# Reading a nanobody interface with a DUF1311 protein

The starting design is a 126-residue nanobody (VHH) that sits against a mostly helical surface of its target, a DUF1311 domain-containing protein from an unclassified Mesorhizobium.

Target sequence: MKRFLLATLVGLMIFTADARAAVDPRYKAEQSALIKCNQLWSAKLSVQRGDPYSLASKAQQLCAGQEAAYERAMRPILYYKEVADRHMRKIRAFQLKSNAAMIVKVRALMTKRKR

Starting design: QVQLQESGGGLVQAGGSLRLSCAASGRISNIVFVGWYRQAPGKEREFVATIHPEGSTNYADSVKGRFTISRDNAKNTVYLQMNSLKPEDTAVYYCAALDLRFTDSFGYTGKVYMYWGQGTQVTVSS

A model of the two together, with the target as the first chain:
């Protein structure tokens, strides 16, 4: 019963907090700054030699300040440590994949001949 | 809708210097870097240098210490100063601009487009 009630409350808090975060403007500036930082650095690093995922990770590290600011804005909204930790792991994974995809895409544009 | 016009190419003796210019016009607000690429006859196009809006730069190893990329924001113009030129630097030099349309959503890469100039010939005689 205790575990059932806790799981239900956590589920409700996750849904309610995610819905509030979707409409709450207080974190939007930090989210935009984090996404833009990662996209910009991924584009910048695309000219360097190396594996796209290694460069994607480097771009992510260069945006650690923006990531920390986003995390500071999101943790009060998500409240529970486990929920916030899972959210941050998900965001980091999405950003790594997106950074690598950007690097591959920009490199393809650089190597193609244009008329 | 970005137009790039290179100028400043020509014939120069080995050890000489040359400055290329790339004037940008059109919708330049989304340009996140401008750079130079070169293509010698029978070779693939290769990266030379980039400059970003905040002033950071990247160079190919083959040109580090000899070439300098810079910009004049008032003229929307990027320069490539080429010093200590070698016959191996002989190529058509292209200006390129990366247009990045940022997204606000995780999981998206944004949209990227590359615009190219027409190229300017640089010939380094021995």
């Amino acid at each position: 019963m205790k575990r059932f009630l806790l799981a239900t409350l956590v589920g409700l808090m996750i849904f309610t907090a995610d819905a509030r975060a979707a409409v709450d403007p207080r974190y939007k500036a930090e989210q935009s700054a984090l996404i833009k930082c990662n996209q910009l650095w991924s584009a910048k690093l695309s000219v360097q030699r190396g594996d796209p995922y290694s460069l994607a990770s480097k771009a992510q590290q260069l945006c650690a300040g923006q990531e920390a600011a986003y995390e500071r804005a999101m943790r009060p909204i998500l409240y529970y440590k486990e929920v916030a930790d899972r959210h941050m792991r998900k965001i980091r994974a999405f950003q790594l994949k997106s950074n690598a995809a950007m690097i591959v895409k920009v490199r393809a544009l650089m190597t193609k001949r244009k008329r | 809708q970005v137009q790039l016009q290179e100028s400043g190419g020509g014939l120069v003796q080995a050890g000489g210097s040359l400055r290329l210019s790339c004037a940008a016009s059109g919708r330049i607000s989304n340009i996140v870097f401008v750079g130079w690429y070169r293509q010698a006859p029978g070779k693939e196009r290769e990266f030379v240098a980039t400059i970003h809006p905040e002033g950071s730069t990247n160079y190919a190893d083959s040109v580090k210490g000899r070439f300098t990329i810079s910009r004049d924001n008032a003229k929307n113009t990027v320069y490539l100063q080429m010093n200590s030129l070698k016959p191996e630097d002989t190529a058509v030099y292209y200006c390129a601009a990366l247009d990045l349309r940022f997204t606000d959503s995780f999981g998206y890469t944004g949209k990227v487009y590359m615009y190219w100039g027409q190229g300017t010939q640089v010939t380094v005689s021995s």

Numbering runs sequentially along each chain and follows no antibody scheme. The binder's long CDR3 loop spans two helical stretches of the target, around Gln39 and Met102. CDR1 and CDR2 meet target Leu40 and Lys44, while the framework reaches target Val47 and Met110. All structures and binding outcomes here are computed, not measured.

Each trial makes one change to the running best, which is initially the starting design.

## CDR1 and CDR2 along the helix

Problem: Binder Val32, in CDR1, rests against target Leu40. With Val32Leu, would the modelled complex be more or less stable?

Solution: Less stable, so valine stays. The variant has no reliable pose from which to read contacts. Leucine is also hydrophobic but reaches farther, which suggests that room beside this helix is limited.

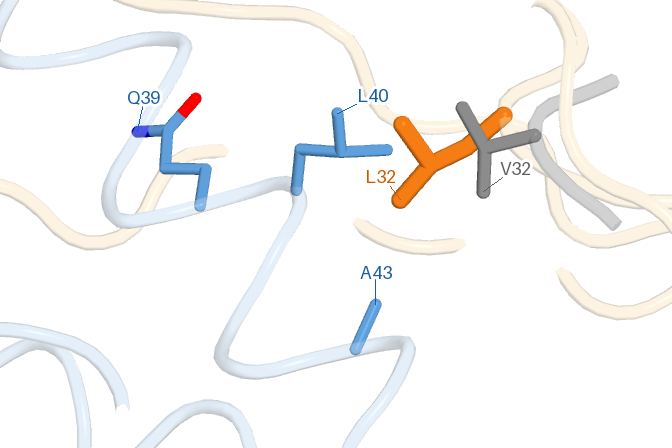
Val32Leu beside target Gln39, Leu40 and Ala43, with the old side chain gray, the new one orange and target residues blue. Each close-up shows one of several predicted models, with close polar atoms joined by dashes; the text counts only contacts that most of the models share.

Problem: Binder Thr50, in CDR2, has no steady contact with the target. Would the Thr50Trp variant be predicted to outcompete the running best?

Solution: Plausibly not; they look evenly matched, and threonine stays. Tryptophan only grazes target Lys44 and Val47. Elsewhere, binder Thr103 loses its backbone hydrogen bond to target Gln39, and binder Thr109 leaves target Ser98 and Ala101. The large ring seems to bury too little surface to help.

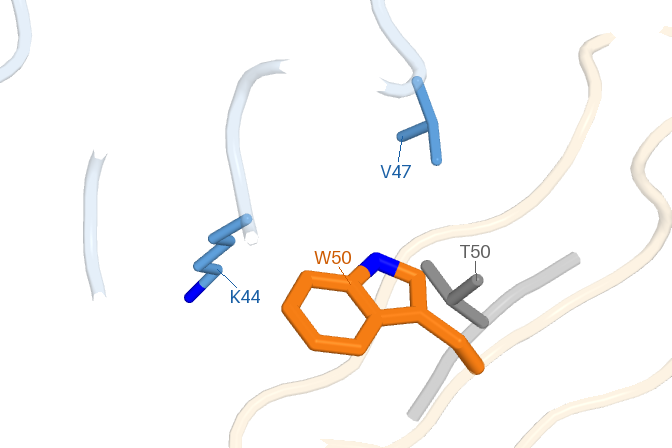
Thr50Trp with target Lys44 and Val47.

## CDR3 contacts and the CDR2 salt bridge

Problem: Binder Leu100, in CDR3, lies against target Gln39 and Met102. Which label fits the predicted effect of Leu100Asn: beneficial, detrimental or neutral?

Solution: Detrimental, by a wide margin, and leucine is kept. The variant cannot be placed with confidence. Asparagine is similar in size but polar, so the likely cost is putting an amide that needs hydrogen-bond partners where a hydrocarbon fits.

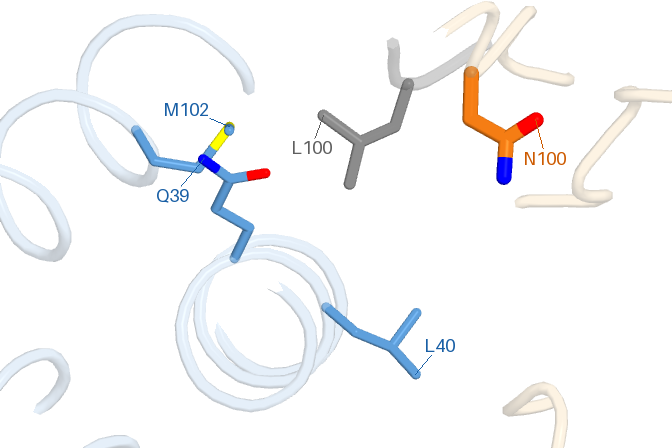
Leu100Asn, laid onto the earlier design's pose, with target Gln39, Leu40 and Met102.

Problem: Binder Ser105, in CDR3, just brushes target Ile35. Is Ser105Tyr neutral as far as predicted binding goes?

Solution: Yes, neutral, and serine remains. Tyrosine only skims target Gln31 and Ile35, probably because it sits at the rim of the interface. Farther away, binder Asp61 gains a salt bridge to target Arg49, binder Arg45 moves away from the like charge of target Arg113, and binder Val112 loses touch with target Val106.

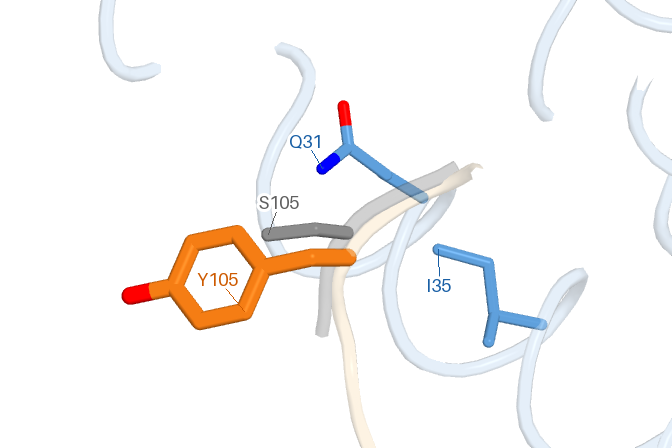
Ser105Tyr with target Gln31 and Ile35.

Problem: Binder Glu54, in CDR2, forms a salt bridge with target Lys44. Is Glu54Ala predicted to be a help, a hindrance or neither?

Solution: A hindrance, so glutamate stays. No dependable pose emerges. Alanine has neither the charge nor the reach to pair with the lysine, and losing that pairing is the simplest explanation.

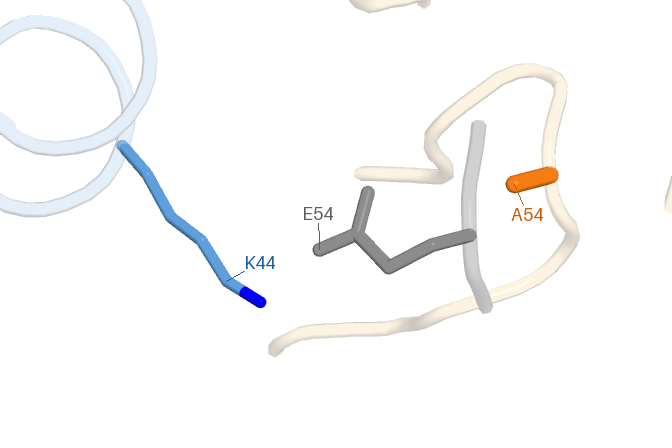
Glu54Ala with target Lys44.

Problem: Binder Phe102, in CDR3, leans on target Lys36 and Gln39. Is Phe102Glu expected to enhance or reduce affinity?

Solution: It is expected to reduce it, and phenylalanine is retained. The variant's position on the target is uncertain. A nearby lysine might seem to invite an acid, but lysine and glutamine also have hydrocarbon stems, which an aromatic ring probably covers better than glutamate can.

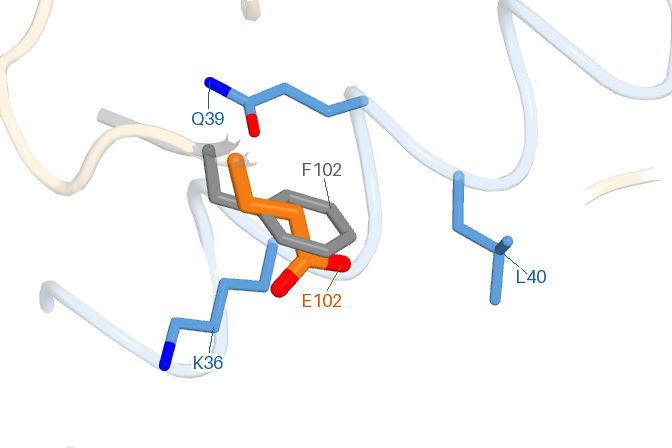
Phe102Glu with target Lys36, Gln39 and Leu40.

## The flanks and middle of CDR3

Problem: Binder Val112 nestles among target Met102, Lys105, Val106 and Leu109. Would Val112Ile make the modelled complex more or less stable?

Solution: About equally stable, so valine stays. Isoleucine touches the same residues, suggesting that its extra carbon fits but adds little. Binder Gly110 loses its backbone hydrogen bond to target Lys105, while binder Arg45 is no longer near target Arg113.

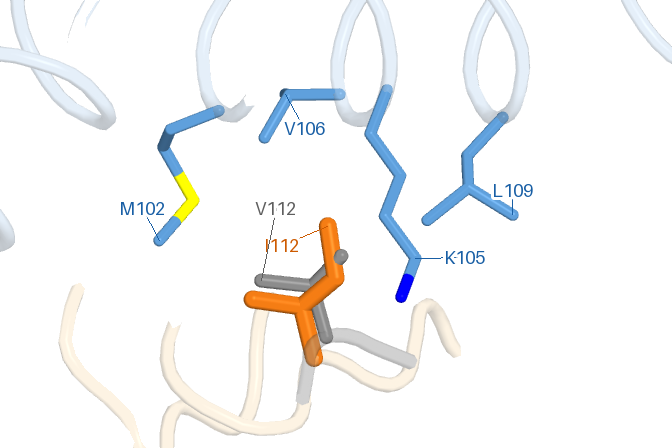
Val112Ile with target Met102, Lys105, Val106 and Leu109.

Problem: Binder Gly107 makes glancing contact with target Phe94 and Ser98. Would the Gly107Ser variant be expected to outcompete the running best?

Solution: Plausibly not; the two look level, and glycine remains. Serine finds no steady partner. Binder Asp104 and Phe106 gain packing against target Ser32 and Phe94, respectively, while binder Thr109 loses its packing and binder Gly110 its backbone hydrogen bond. The loop appears to trade contacts of similar worth.

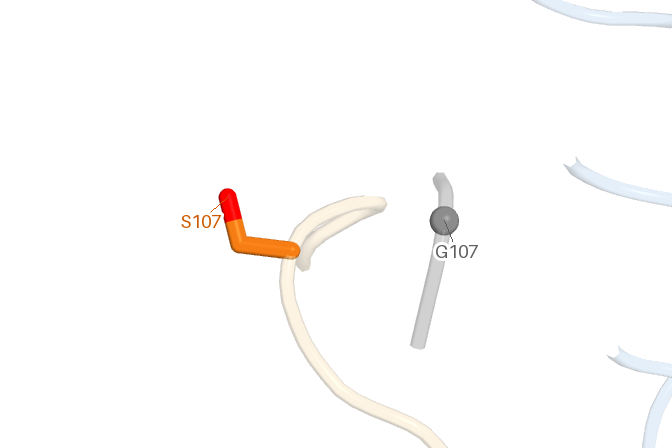
Gly107Ser, with the old binder laid onto the new pose and no target residue close enough to draw.

Problem: Binder Asp99, near the start of CDR3, has no lasting contact with the target. Choose a label for the computed effect of Asp99Val: beneficial, detrimental or neutral?

Solution: Beneficial, and Asp99Val is carried forward. Valine has no steady target contact either, but the pose shifts. Binder Val32 gains contact with target Ala43 and Lys44, and binder Asp61 forms a salt bridge with target Arg49. In exchange, binder Phe47 leaves target Val47, binder Leu100 leaves target Met102, and binder Thr103 loses its backbone hydrogen bond to target Gln39. The benefit is presumably indirect, perhaps through loop shape; the contacts do not settle it.

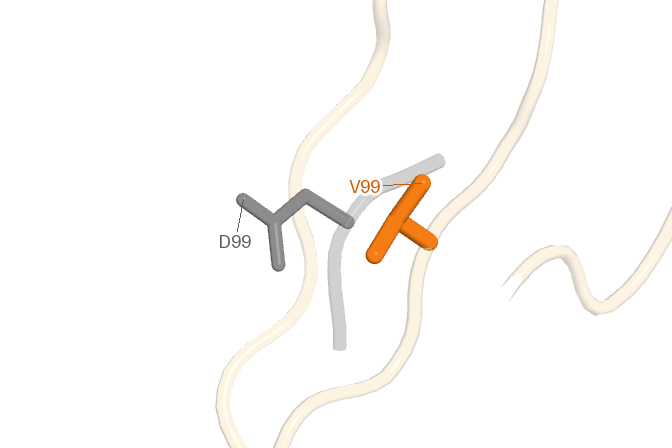
Asp99Val, with no target residue close enough to draw.

Problem: Binder Tyr108 lies against target Gln31 and Ile35 and hydrogen-bonds to the glutamine. Is Tyr108Arg a neutral change for predicted binding?

Solution: Yes, and tyrosine stays. Arginine keeps the hydrogen bond and the isoleucine contact, so its long stem and polar tip seem to do much the same job. Binder Tyr94 and Gln118 also pick up contacts with target Arg113, without net gain.

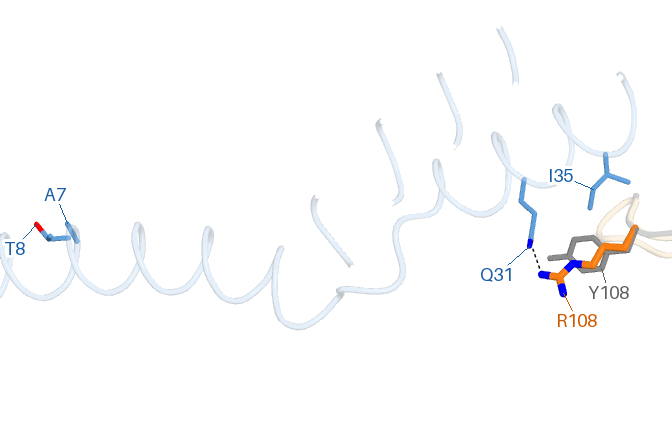
Tyr108Arg with target Ala7, Thr8, Gln31 and Ile35.

## Around target Lys44 and Val47

Problem: Binder Phe33, in CDR1, touches target Val47 and Met110. What is the computed verdict on Phe33Leu: help, hindrance or neither?

Solution: A severe hindrance, so phenylalanine is kept. No trustworthy pose is found. Hydrophobicity alone appears insufficient here, and the broad, flat ring may be needed to span two separate stretches of the target.

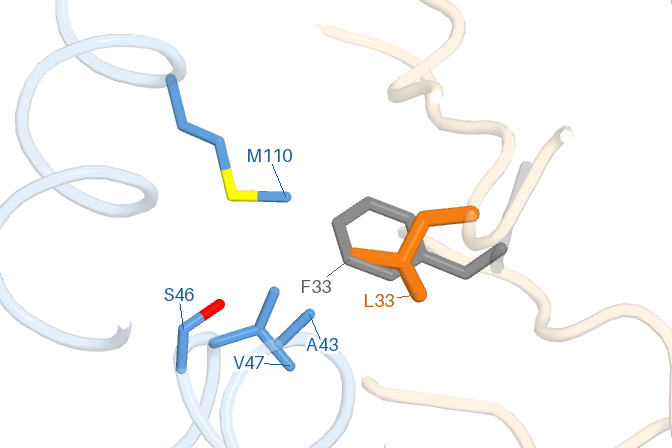
Phe33Leu with target Ala43, Ser46, Val47 and Met110.

Problem: Binder His52, in CDR2, rests on target Lys44. Should His52Tyr be expected to raise or lower affinity?

Solution: It is expected to raise it, and His52Tyr joins Asp99Val in the running best. Tyrosine still lies against the lysine and adds a hydrogen bond to its backbone. The likely advantage is a hydroxyl that reaches a new partner while the ring preserves the packing.

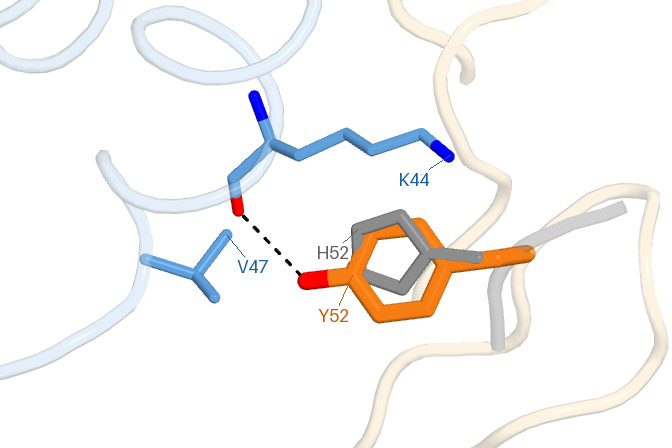
His52Tyr with target Lys44 and Val47.

Problem: Binder Tyr52 now touches target Lys44 and bonds to its backbone. With Tyr52Lys, would the modelled complex be more or less stable?

Solution: Far less stable, so tyrosine stays. The new lysine still contacts target Lys44, but the hydrogen bond disappears and the pose shifts. Bringing two positive charges together probably compounds the loss of the ring and its hydroxyl.

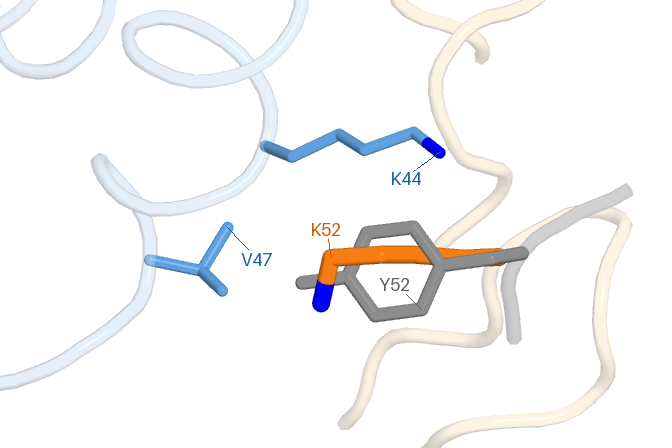
Tyr52Lys with target Lys44 and Val47.

## Target-facing side chains of CDR3 and CDR2

Problem: Binder Phe102 still sits against target Lys36 and Gln39. Is the Phe102Trp variant predicted to outcompete the running best?

Solution: Plausibly not; they look evenly matched, and phenylalanine remains. Tryptophan rests on target Lys36 and hydrogen-bonds to target Gln39. Taken with Phe102Glu, this suggests that an aromatic surface matters here and that either ring supplies enough.

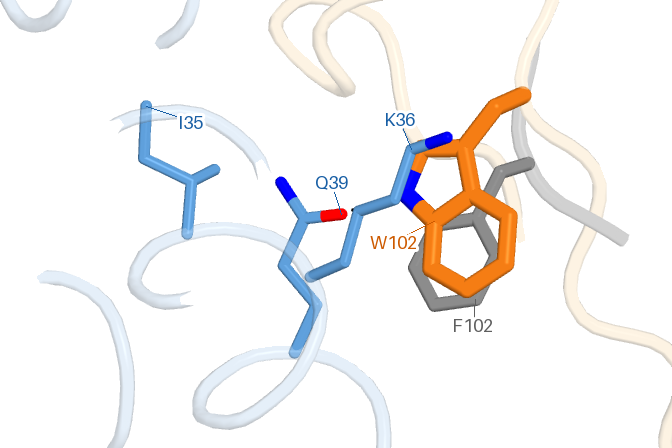
Phe102Trp with target Ile35, Lys36 and Gln39.

Problem: In the running best, binder Tyr108 contacts target Gln31 and Ile35, now without a hydrogen bond. Is Tyr108Leu predicted to be beneficial, detrimental or neutral?

Solution: Neutral, so tyrosine stays. Leucine reaches the same residues. Since arginine also serves, this position seems to accept varied side chains large enough to cover target Ile35.

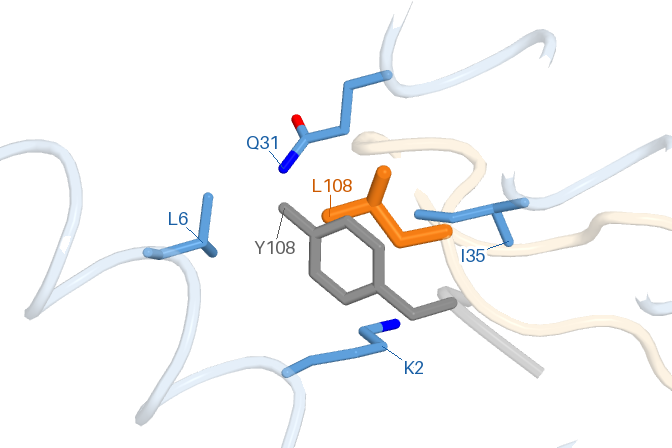
Tyr108Leu with target Lys2, Leu6, Gln31 and Ile35.

Problem: With Asp99Val and His52Tyr in place, binder Val112 touches target Met102, Lys105 and Val106. Is Val112Ile neutral for predicted binding in this setting?

Solution: Yes, neutral again, and valine is kept. Isoleucine trades target Lys105 for Leu109 and meets target Leu6 through both packing and a backbone-to-backbone hydrogen bond. Binder Gln3 and Tyr115 also reach target Met1 and Arg3, respectively. The target's N-terminal segment may be too mobile for such contacts to add much.

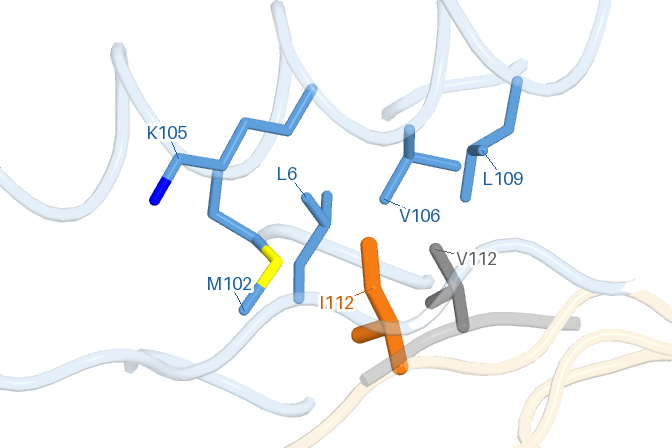
Val112Ile with target Leu6, Met102, Lys105, Val106 and Leu109.

Problem: Binder Glu54 retains its salt bridge with target Lys44. For modelled binding, is Glu54Trp a help, a hindrance or neither?

Solution: A major hindrance, so glutamate stays. The variant settles into no convincing pose. Both a small and a large uncharged replacement lose ground, which points to charge as the important feature; tryptophan's bulk may add crowding.

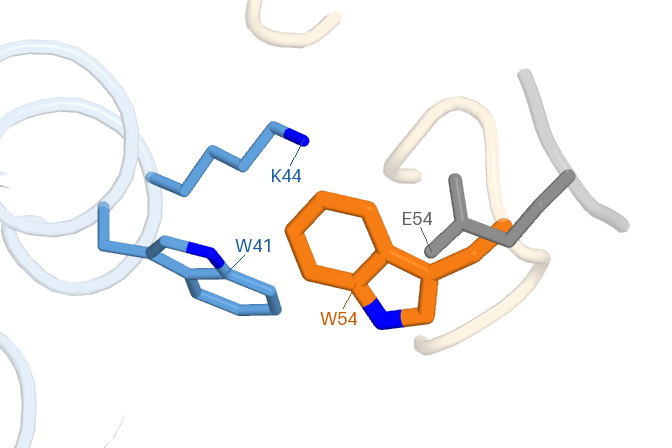
Glu54Trp with target Trp41 and Lys44.

## The interface as a whole

The best design overall carries Asp99Val and His52Tyr. It is predicted to bind far better than the starting design, with moderate confidence in the modelled interface.

Final design: QVQLQESGGGLVQAGGSLRLSCAASGRISNIVFVGWYRQAPGKEREFVATIYPEGSTNYADSVKGRFTISRDNAKNTVYLQMNSLKPEDTAVYYCAALVLRFTDSFGYTGKVYMYWGQGTQVTVSS

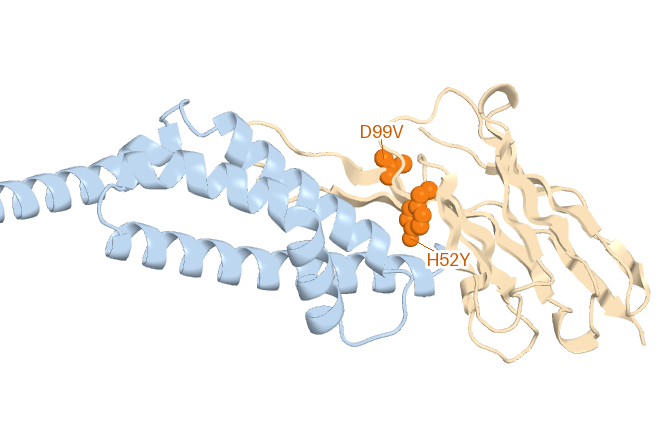
The whole final complex, with the target pale blue, the binder pale orange and the side chains that differ from the start as orange spheres.

The predictions favor a binder with well-fitted hydrophobic side chains along the target surface from Lys36 to Val47. On the binder, that means compact Val32 against target Leu40, Ala43 and Lys44, aromatic Phe33 across target Val47 and Met110, nonpolar Leu100 against target Gln39 and Leu40, and an aromatic ring at position 102 beside target Lys36. Binder Tyr37, Leu98, Val112, Met114 and Trp116 cover the stretch from target Met102 to Met110. Of these, only position 112 is tested, and it accepts valine or isoleucine.

Around target Lys44, the predictions favor a negative charge from binder Glu54 and a ring with a hydrogen-bonding tip from binder Tyr52. They also prefer valine to aspartate at binder position 99, although neither holds a steady contact.

The changes to avoid in the binder are lengthening Val32, removing the ring at 33, making 100 polar or 102 acidic, placing a positive charge at 52, and giving up the acid at 54. Extra bulk at the lightly engaged positions 50, 105 and 107, like the swaps at 108, is tolerated but brings no predicted gain.